An exposed β-strand edge poses two chemical problems for a binder: its backbone needs hydrogen-bond partners in the right register, and the side chains around it, a mixture of nonpolar and charged groups, need compatible neighbors. The site on this acyl-CoA thioesterase from Halieaceae has such an edge, flanked by a helix, and the design is a 78-residue minibinder.

Target sequence: MPAFETTIKPRFYETDGLGHISNTVIPAWFEIGRTEFLQSLAGGPGARRRVWLTASIQIDYVAETFYGSDVSVRVTDVKVGNTSLTLFGELWQDGKLTARGSSVLVHMAGEGGGKAPVPDDIREAIAAQFA

Starting binder: HRSRPLRGRLRIKHERNPDGSPRFDVVIGLVMDEPPSDEFVAREKRFMRRYLEREYGAAARNGDVHIDVEYRLAADLQ

Predicted starting complex, target first:
Amino acid sequence: MPAFETTIKPRFYETDGLGHISNTVIPAWFEIGRTEFLQSLAGGPGARRRVWLTASIQIDYVAETFYGSDVSVRVTDVKVGNTSLTLFGELWQDGKLTARGSSVLVHMAGEGGGKAPVPDDIREAIAAQFA
Amino acid sequence: HRSRPLRGRLRIKHERNPDGSPRFDVVIGLVMDEPPSDEFVAREKRFMRRYLEREYGAAARNGDVHIDVEYRLAADLQ
């Protein structure tokens, strides 16, 4: 059971013209899931004030994703470092896994600042959600 | 020929050049039943650059962006 899930309705313009979702759309869908997940962790004012730099993204495309059915974007695990989070995610459609991904997000001390420790409230929220 | 990928992977790394300017290294790995056309490869790179600009803003728009598209034929795999 995923710790976080959101639903995306594919658009036909996101296809190759034949109903297959283009692989270049998939990173954007994972990004939607990350953004909503991080917002869900804040629980109140201040979520949008934290700056996360996406240092890396890795995606494995394991099956095709199609227009015509909703897609579940899931965050399945989070590893918490000193200044970073590693988020693990999946895409599911019609009961089938279509993509698996991970991303490393670095907490920044503001627009021009260096790395900063992951805030304690974020650490606690992640621990509560993935316990 | 047909350029629809069967499977694949994507890696994006956001790094810094020695002078501190932003650098992006992207590898798009595809498993295909036929070699991709030049047009398909160019389109993949164009869409990836658009994604990077949305995700990273000015850093990607003005930064050092390297996108490599690699493919393997399904017939060459077991």

At the start, the binder's first strand pairs with the target strand from Ala55 to Tyr61, while its first helix lies against target Thr24, Pro27 and Ala28. All structures and changes in binding described here are computed predictions, with no measurement to confirm them. Each variant is built on, and compared with, the baseline, meaning the best design up to that point.

With F47D/E55H, computed binding goes up. Both positions are in the binder's helix. Glu55 has a salt bridge to target Arg34 and a hydrogen bond to Thr54, but sits near the like charge of Glu31. His55 instead hydrogen-bonds to target Glu31 and rests against it and Ala28, plausibly replacing repulsion with attraction. Asp47 only grazes target Thr24, which Phe47 covers. Both substitutions enter the baseline.

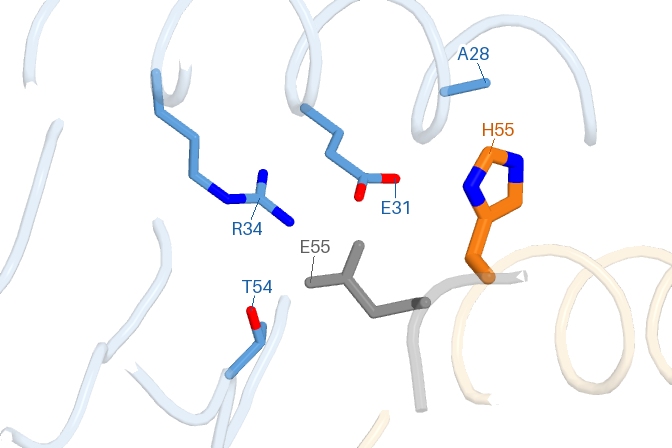
E55H near target Ala28, Glu31, Arg34 and Thr54, with the old side chain gray, the new one orange and target residues blue. Each close-up shows one of several predicted models, with close polar atoms joined by dashes; the text goes by what most predictions agree on, which may be fewer bonds.

L10N/Y51I scores far below the baseline, and no reliable bound arrangement emerges. Leu10, on the binder's strand, contacts target Pro27, Ile59 and Tyr61, while Tyr51, on its helix, covers target Thr24, Pro27 and Ala28. A polar amide and a shorter, branched side chain probably fill this shared, largely nonpolar patch poorly.

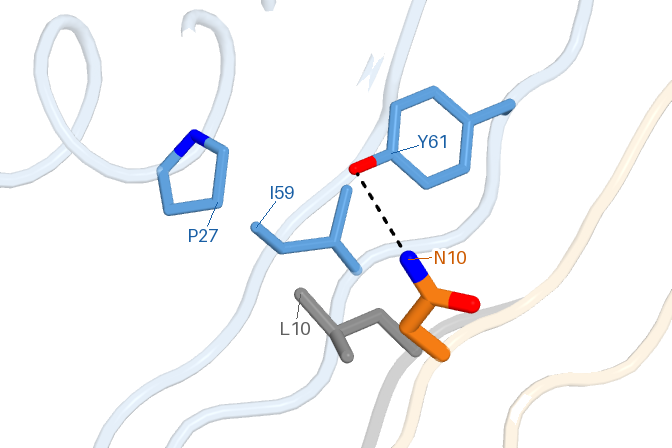
L10N with target Pro27, Ile59 and Tyr61.

R2P/F40L/Y56F is computed to be favorable. Binder positions 2 and 40 have no lasting target contact before or after, and Phe56 leans on target Thr54 just as the tyrosine does. Binder His14 gains a hydrogen bond to that threonine's backbone, while binder Arg9 and Arg11 lose contacts with target Asp60 and Gln58. These mixed changes do not clearly explain the gain. All three substitutions are carried forward.

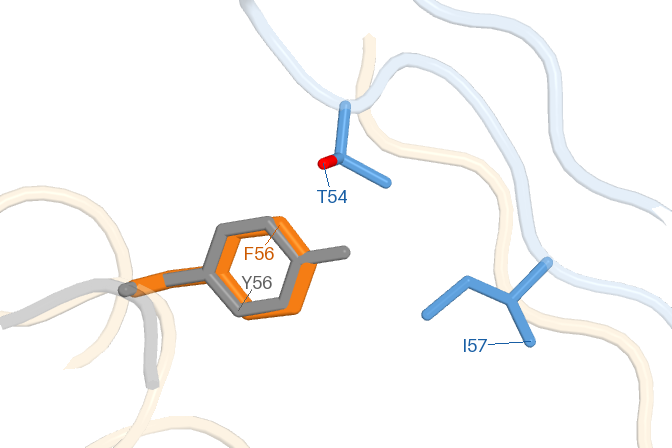
Y56F with target Thr54 and Ile57.

Computed binding drops sharply with G8D/Y51R, and the model cannot place the binder with confidence. Binder Gly8 pairs with the backbone of target Tyr61, and binder Tyr51 lies over the target helix. Both become charged, and the cost of shedding water at these uncharged surfaces may be responsible.

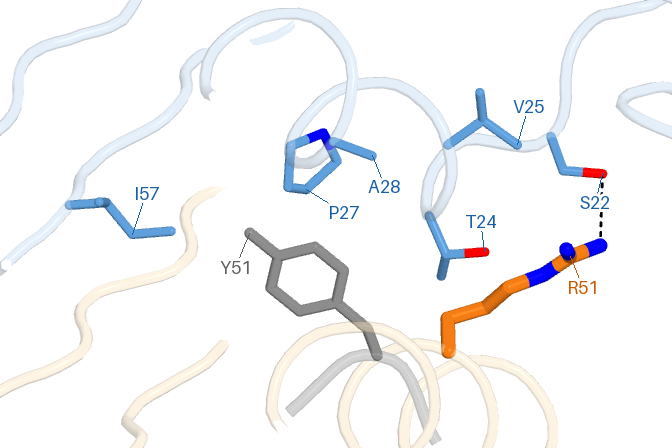
Y51R with target Thr24, Pro27, Ala28 and Ile57.

R4L/G8V scores above the baseline. In the binder's N-terminal loop, Arg4 touches target His20 and forms a salt bridge with Glu64; Leu4 settles against target Val62 and Leu97 instead. Val8 keeps the backbone bond to target Tyr61 and adds side-chain contact with it. Binder Leu6 now reaches target Asp60, and binder Arg7 gains a backbone bond to Tyr61 and contact with Ala63. Added nonpolar contact and longer strand pairing are a likely explanation, and the pair joins the baseline.

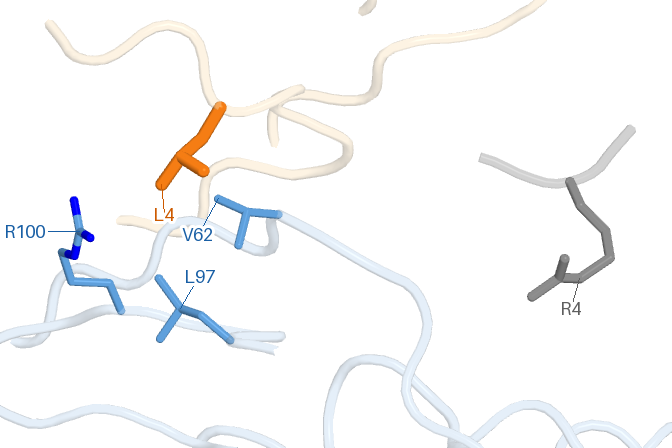
R4L with target Val62, Leu97 and Arg100, the old binder overlaid on the new pose.

L6R/Y51A is computed to be strongly unfavorable. Binder Leu6 rests on target Asp60, but arginine finds no stable partner despite that nearby acid. Ala51 loses the tyrosine's whole footprint on the target helix. The binder shifts and the backbone bond from its Arg7 to target Tyr61 is lost, consistent with removal of an anchor.

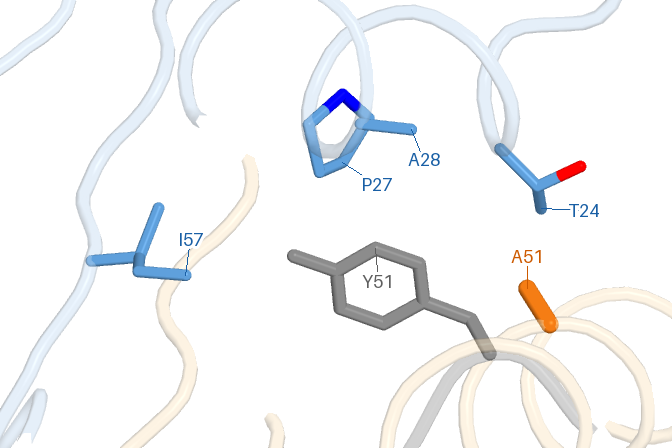
Y51A with target Thr24, Pro27, Ala28 and Ile57.

For V8W/H14I/E44L, computed binding goes down. Trp8 keeps its hold on target Tyr61 and adds a hydrogen bond to Asn23. At the strand's other end, however, Ile14 lacks the histidine's contact with target Leu53 and its hydrogen bond to the Thr54 backbone. Leu44, in the binder's helix, stays clear of the target, and binder Leu4, Leu6 and Arg7 lose contacts. The losses seem to outweigh what the indole adds.

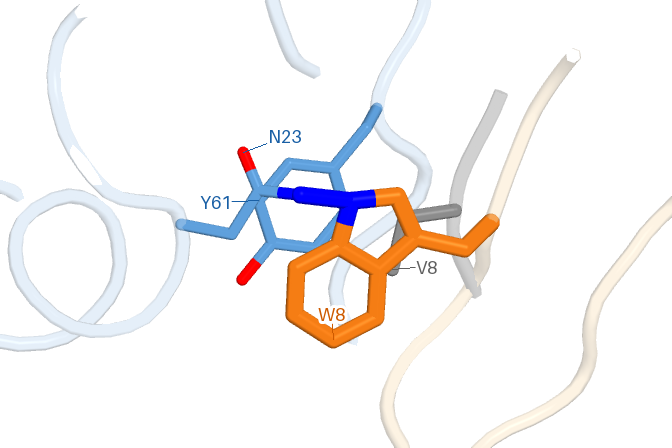
V8W with target Asn23 and Tyr61.

The L6Y/L10E variant scores well below the baseline. Glu10 keeps the backbone bond to target Ile59 and hydrogen-bonds to Tyr61, but gives up the leucine's packing against Pro27 and Ile59. A carboxylate is probably costly in so nonpolar a spot. In the binder's loop, Tyr6 leaves target Asp60 and only brushes Glu64.

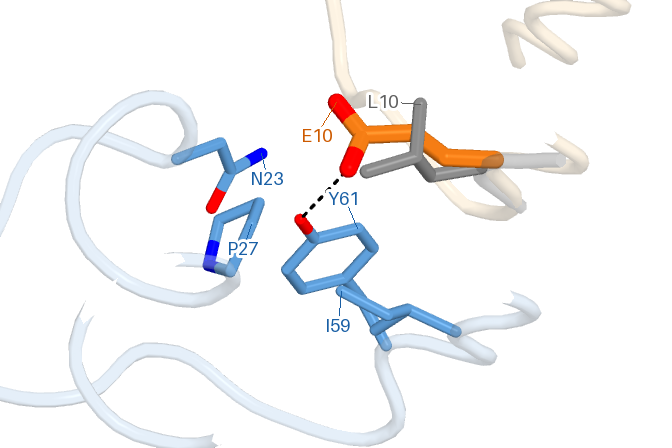
L10E with target Asn23, Pro27, Ile59 and Tyr61.

R7L/L10I brings a large fall in computed binding. Binder Arg7 supplies a backbone bond to target Tyr61, contacts from Val62 to Glu64 and a salt bridge with Glu64; Leu7 merely skims Tyr61. Ile10 touches target Ile59 and Tyr61 but misses Pro27. The lost arginine contacts, the earlier branching of isoleucine, or both could be the cause.

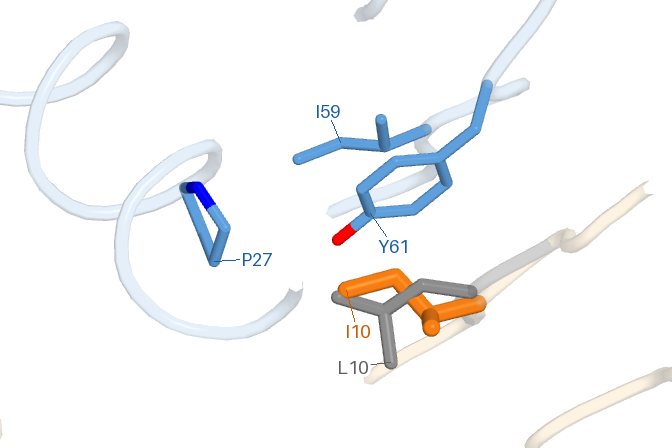
L10I with target Pro27, Ile59 and Tyr61.

P5R/I12V/K13F is computed to be very unfavorable. On the binder's strand, Val12 retains the backbone bond to target Ile57 but loses side-chain contact with it, while Phe13 gains contact with target Ser56. Arg5, like the proline it replaces, hardly meets the target, yet the neighboring binder residues Leu4, Leu6 and Arg7 lose contacts. Proline may help hold this loop in shape.

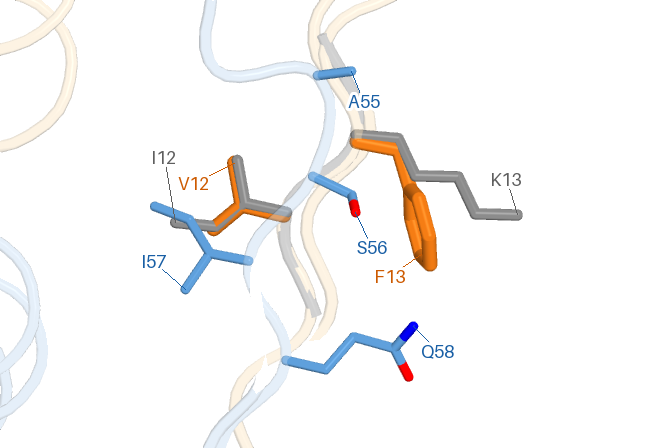
I12V and K13F with target Ala55, Ser56, Ile57 and Gln58.

Computed binding goes down steeply with L10V/H55G. Val10 stays paired with the target backbone and touches Tyr61, but no longer packs against Pro27 or Ile59. Gly55 gives up the histidine's contacts with target Ala28 and Glu31, and glycine also tends to destabilize helices. No other contacts are lost, which points to these two sites themselves.

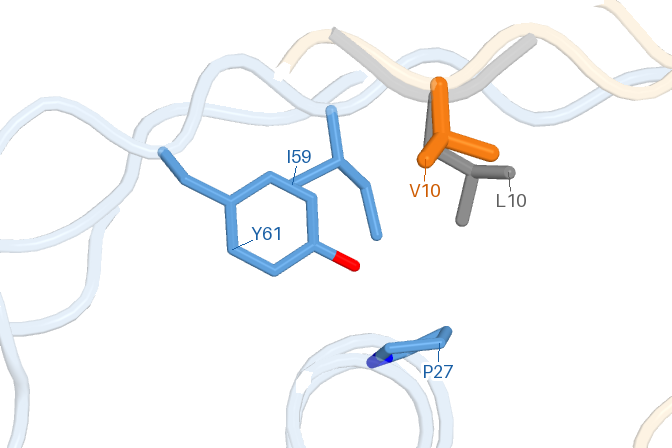
L10V with target Pro27, Ile59 and Tyr61.

R7L/L10M/D47S scores far below the baseline. Met10 preserves the leucine's contacts and adds target Tyr61, and Ser47 is as peripheral as the aspartate. Leu7 lies against target Asn23 and Tyr61, without the arginine's backbone bond or salt bridge, and binder Leu4, Leu6 and Val8 also lose packing. This suggests trouble around position 7, though methionine's flexibility may contribute.

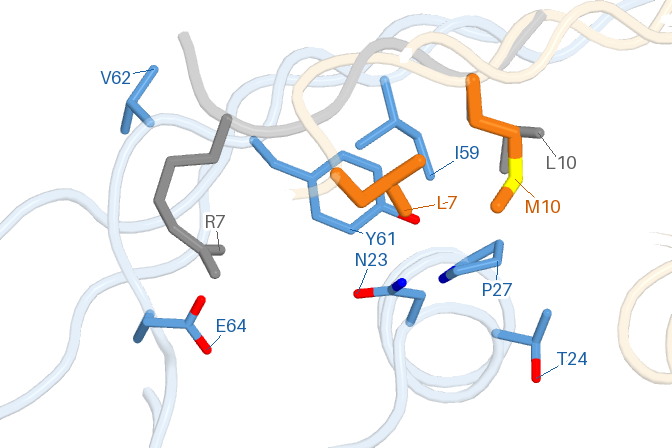
L10M and R7L with target Asn23, Pro27, Ile59, Tyr61, Val62 and Glu64.

L10T/H55N lowers computed binding greatly. Thr10 keeps only the backbone bond to target Ile59, and Asn55 scarcely reaches target Glu31, forming no hydrogen bond. Binder Leu4, Leu6 and Arg7 lose contacts too. Strand pairing at position 10 does not appear to compensate for smaller, polar side chains at these two sites.

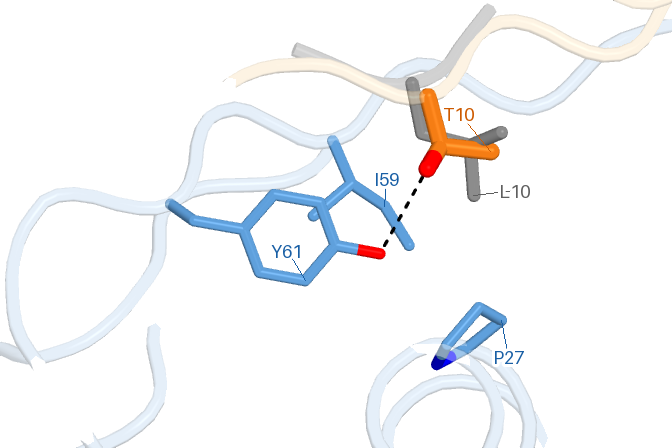
L10T with target Pro27, Ile59 and Tyr61.

The conservative pair L6I/I12V is computed to be unfavorable. Here Val12 keeps both backbone and side-chain contact with target Ile57. Ile6 loses target Asp60, binder Leu4 leaves target Val62, and binder Arg7 trades its backbone bond to target Tyr61 for packing against Asn23 and Tyr61. The loop looks the likelier source of the decline, although valine also offers less nonpolar surface.

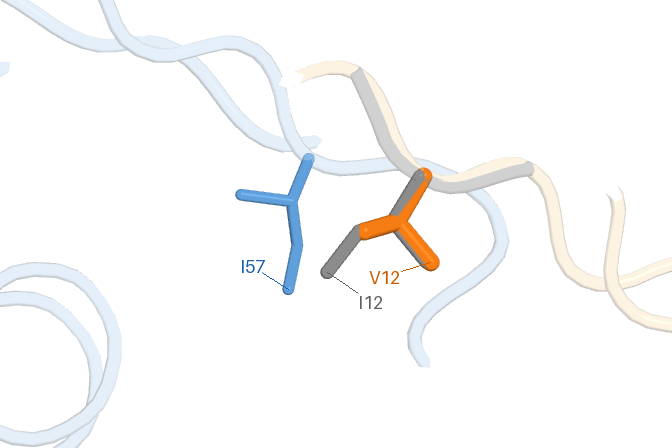
I12V with target Ile57.

R9N/E44S scores below the baseline. In the current baseline, binder Arg9 again has its salt bridge to target Asp60; the neutral Asn9 hydrogen-bonds to the backbone of target Ile59 instead. Ser44 loses only a marginal contact with target Asn23. The missing charge pair, along with lost contacts at binder Leu4, Leu6 and Arg7, may account for the drop.

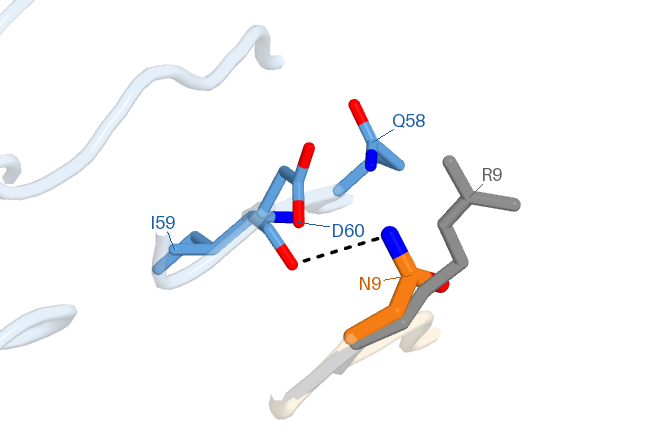
R9N with target Gln58, Ile59 and Asp60.

With P5L/H14D/Y51V, computed binding goes down by a wide margin, and the complex has no dependable predicted structure. The binder loses its loop proline, the histidine beside target Leu53 and Ala55, and the aromatic ring over the target helix. Valine is probably too small to stand in for that ring, but its effect cannot be separated from the others.

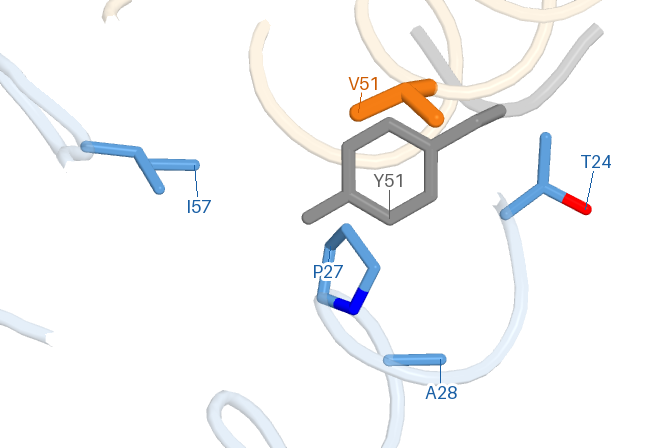
Y51V with target Thr24, Pro27, Ala28 and Ile57.

L6Y/H55L is computed to be unfavorable. Leu55 still touches target Glu31 but cannot hydrogen-bond to it, and contact with Ala28 is gone. Tyr6 lies against target Glu64 rather than Asp60, and binder Arg7 loses its backbone pairing. A purely nonpolar side chain seems a poorer partner for the glutamate, though the rearranged loop may matter as much.

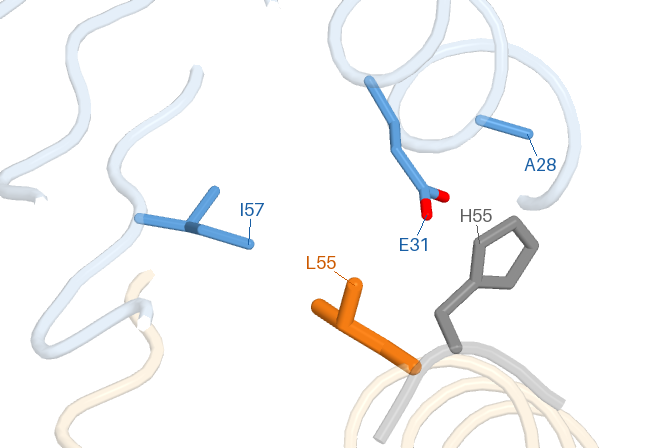
H55L with target Ala28, Glu31 and Ile57.

Computed binding goes down with P2N/L4N. Binder position 2 stays off the target either way, whereas Asn4 abandons the leucine's contacts with target Val62 and Leu97. Binder Leu6 and Arg7 lose contacts as well, suggesting that a nonpolar side chain at position 4 helps pin down the whole segment.

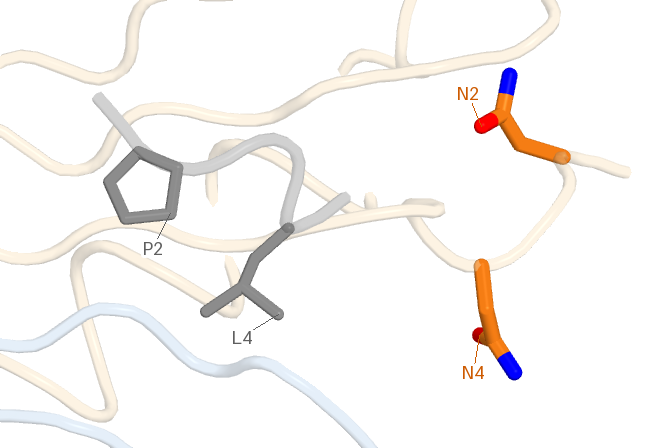
L4N and P2N, the old binder overlaid on the new pose, with no target residue near enough to draw.

I12L/Y51P/F56Y scores far below the baseline and leaves the binder's placement uncertain. Leu12 changes the shape of the side chain facing target Ile57, and Tyr56 restores a hydroxyl beside target Thr54. Pro51 is the most likely culprit, since it removes both the aromatic ring and a backbone hydrogen-bond donor within the binder's helix.

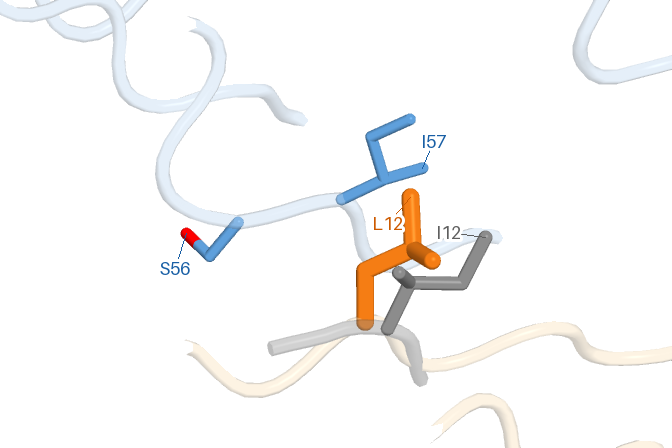
I12L with target Ser56 and Ile57, the variant overlaid on the earlier design's pose.

The best design overall is the baseline reached with R4L/G8V, which carries R2P/R4L/G8V/F40L/F47D/E55H/Y56F. Its computed binding is far above that of the starting design, and its interface is predicted with confidence.

Final binder: HPSLPLRVRLRIKHERNPDGSPRFDVVIGLVMDEPPSDELVAREKRDMRRYLERHFGAAARNGDVHIDVEYRLAADLQ

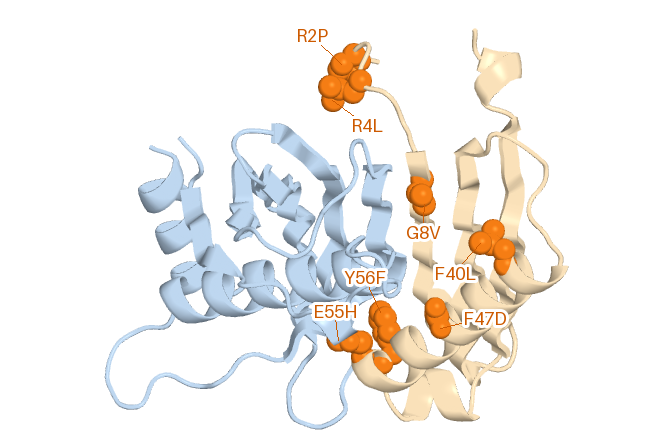
The whole final complex, with the target pale blue, the binder pale orange and side chains that differ from the start as orange spheres.

The predictions favor a binder strand that pairs with target Ala55, Ile57, Ile59 and Tyr61, held in place by nonpolar side chains of the right shape. At the center are binder Leu10 and Tyr51, which meet over target Pro27. Every variant replacing either scores far lower, although each also carries other substitutions, so individual contributions remain inferred. Along the strand, the preferred binder residues are Val8 against target Tyr61, Ile12 against Ile57, and His14 for contact with Leu53 and a hydrogen bond to the Thr54 backbone.

Around this core, the predictions favor complementing the target's acids: binder Arg7 with Glu64, Arg9 with Asp60, and His55 with Glu31. They also favor binder Leu4 on target Val62 and Leu97, Leu6 beside Asp60, and an aromatic residue at position 56 against Thr54. The changes to avoid are small, polar or charged side chains at binder position 10, loss of the ring at 51, an acid facing target Glu31, and disturbance of binder residues 4 to 7, whose contacts slip in most of the lower-scoring variants built on the final design.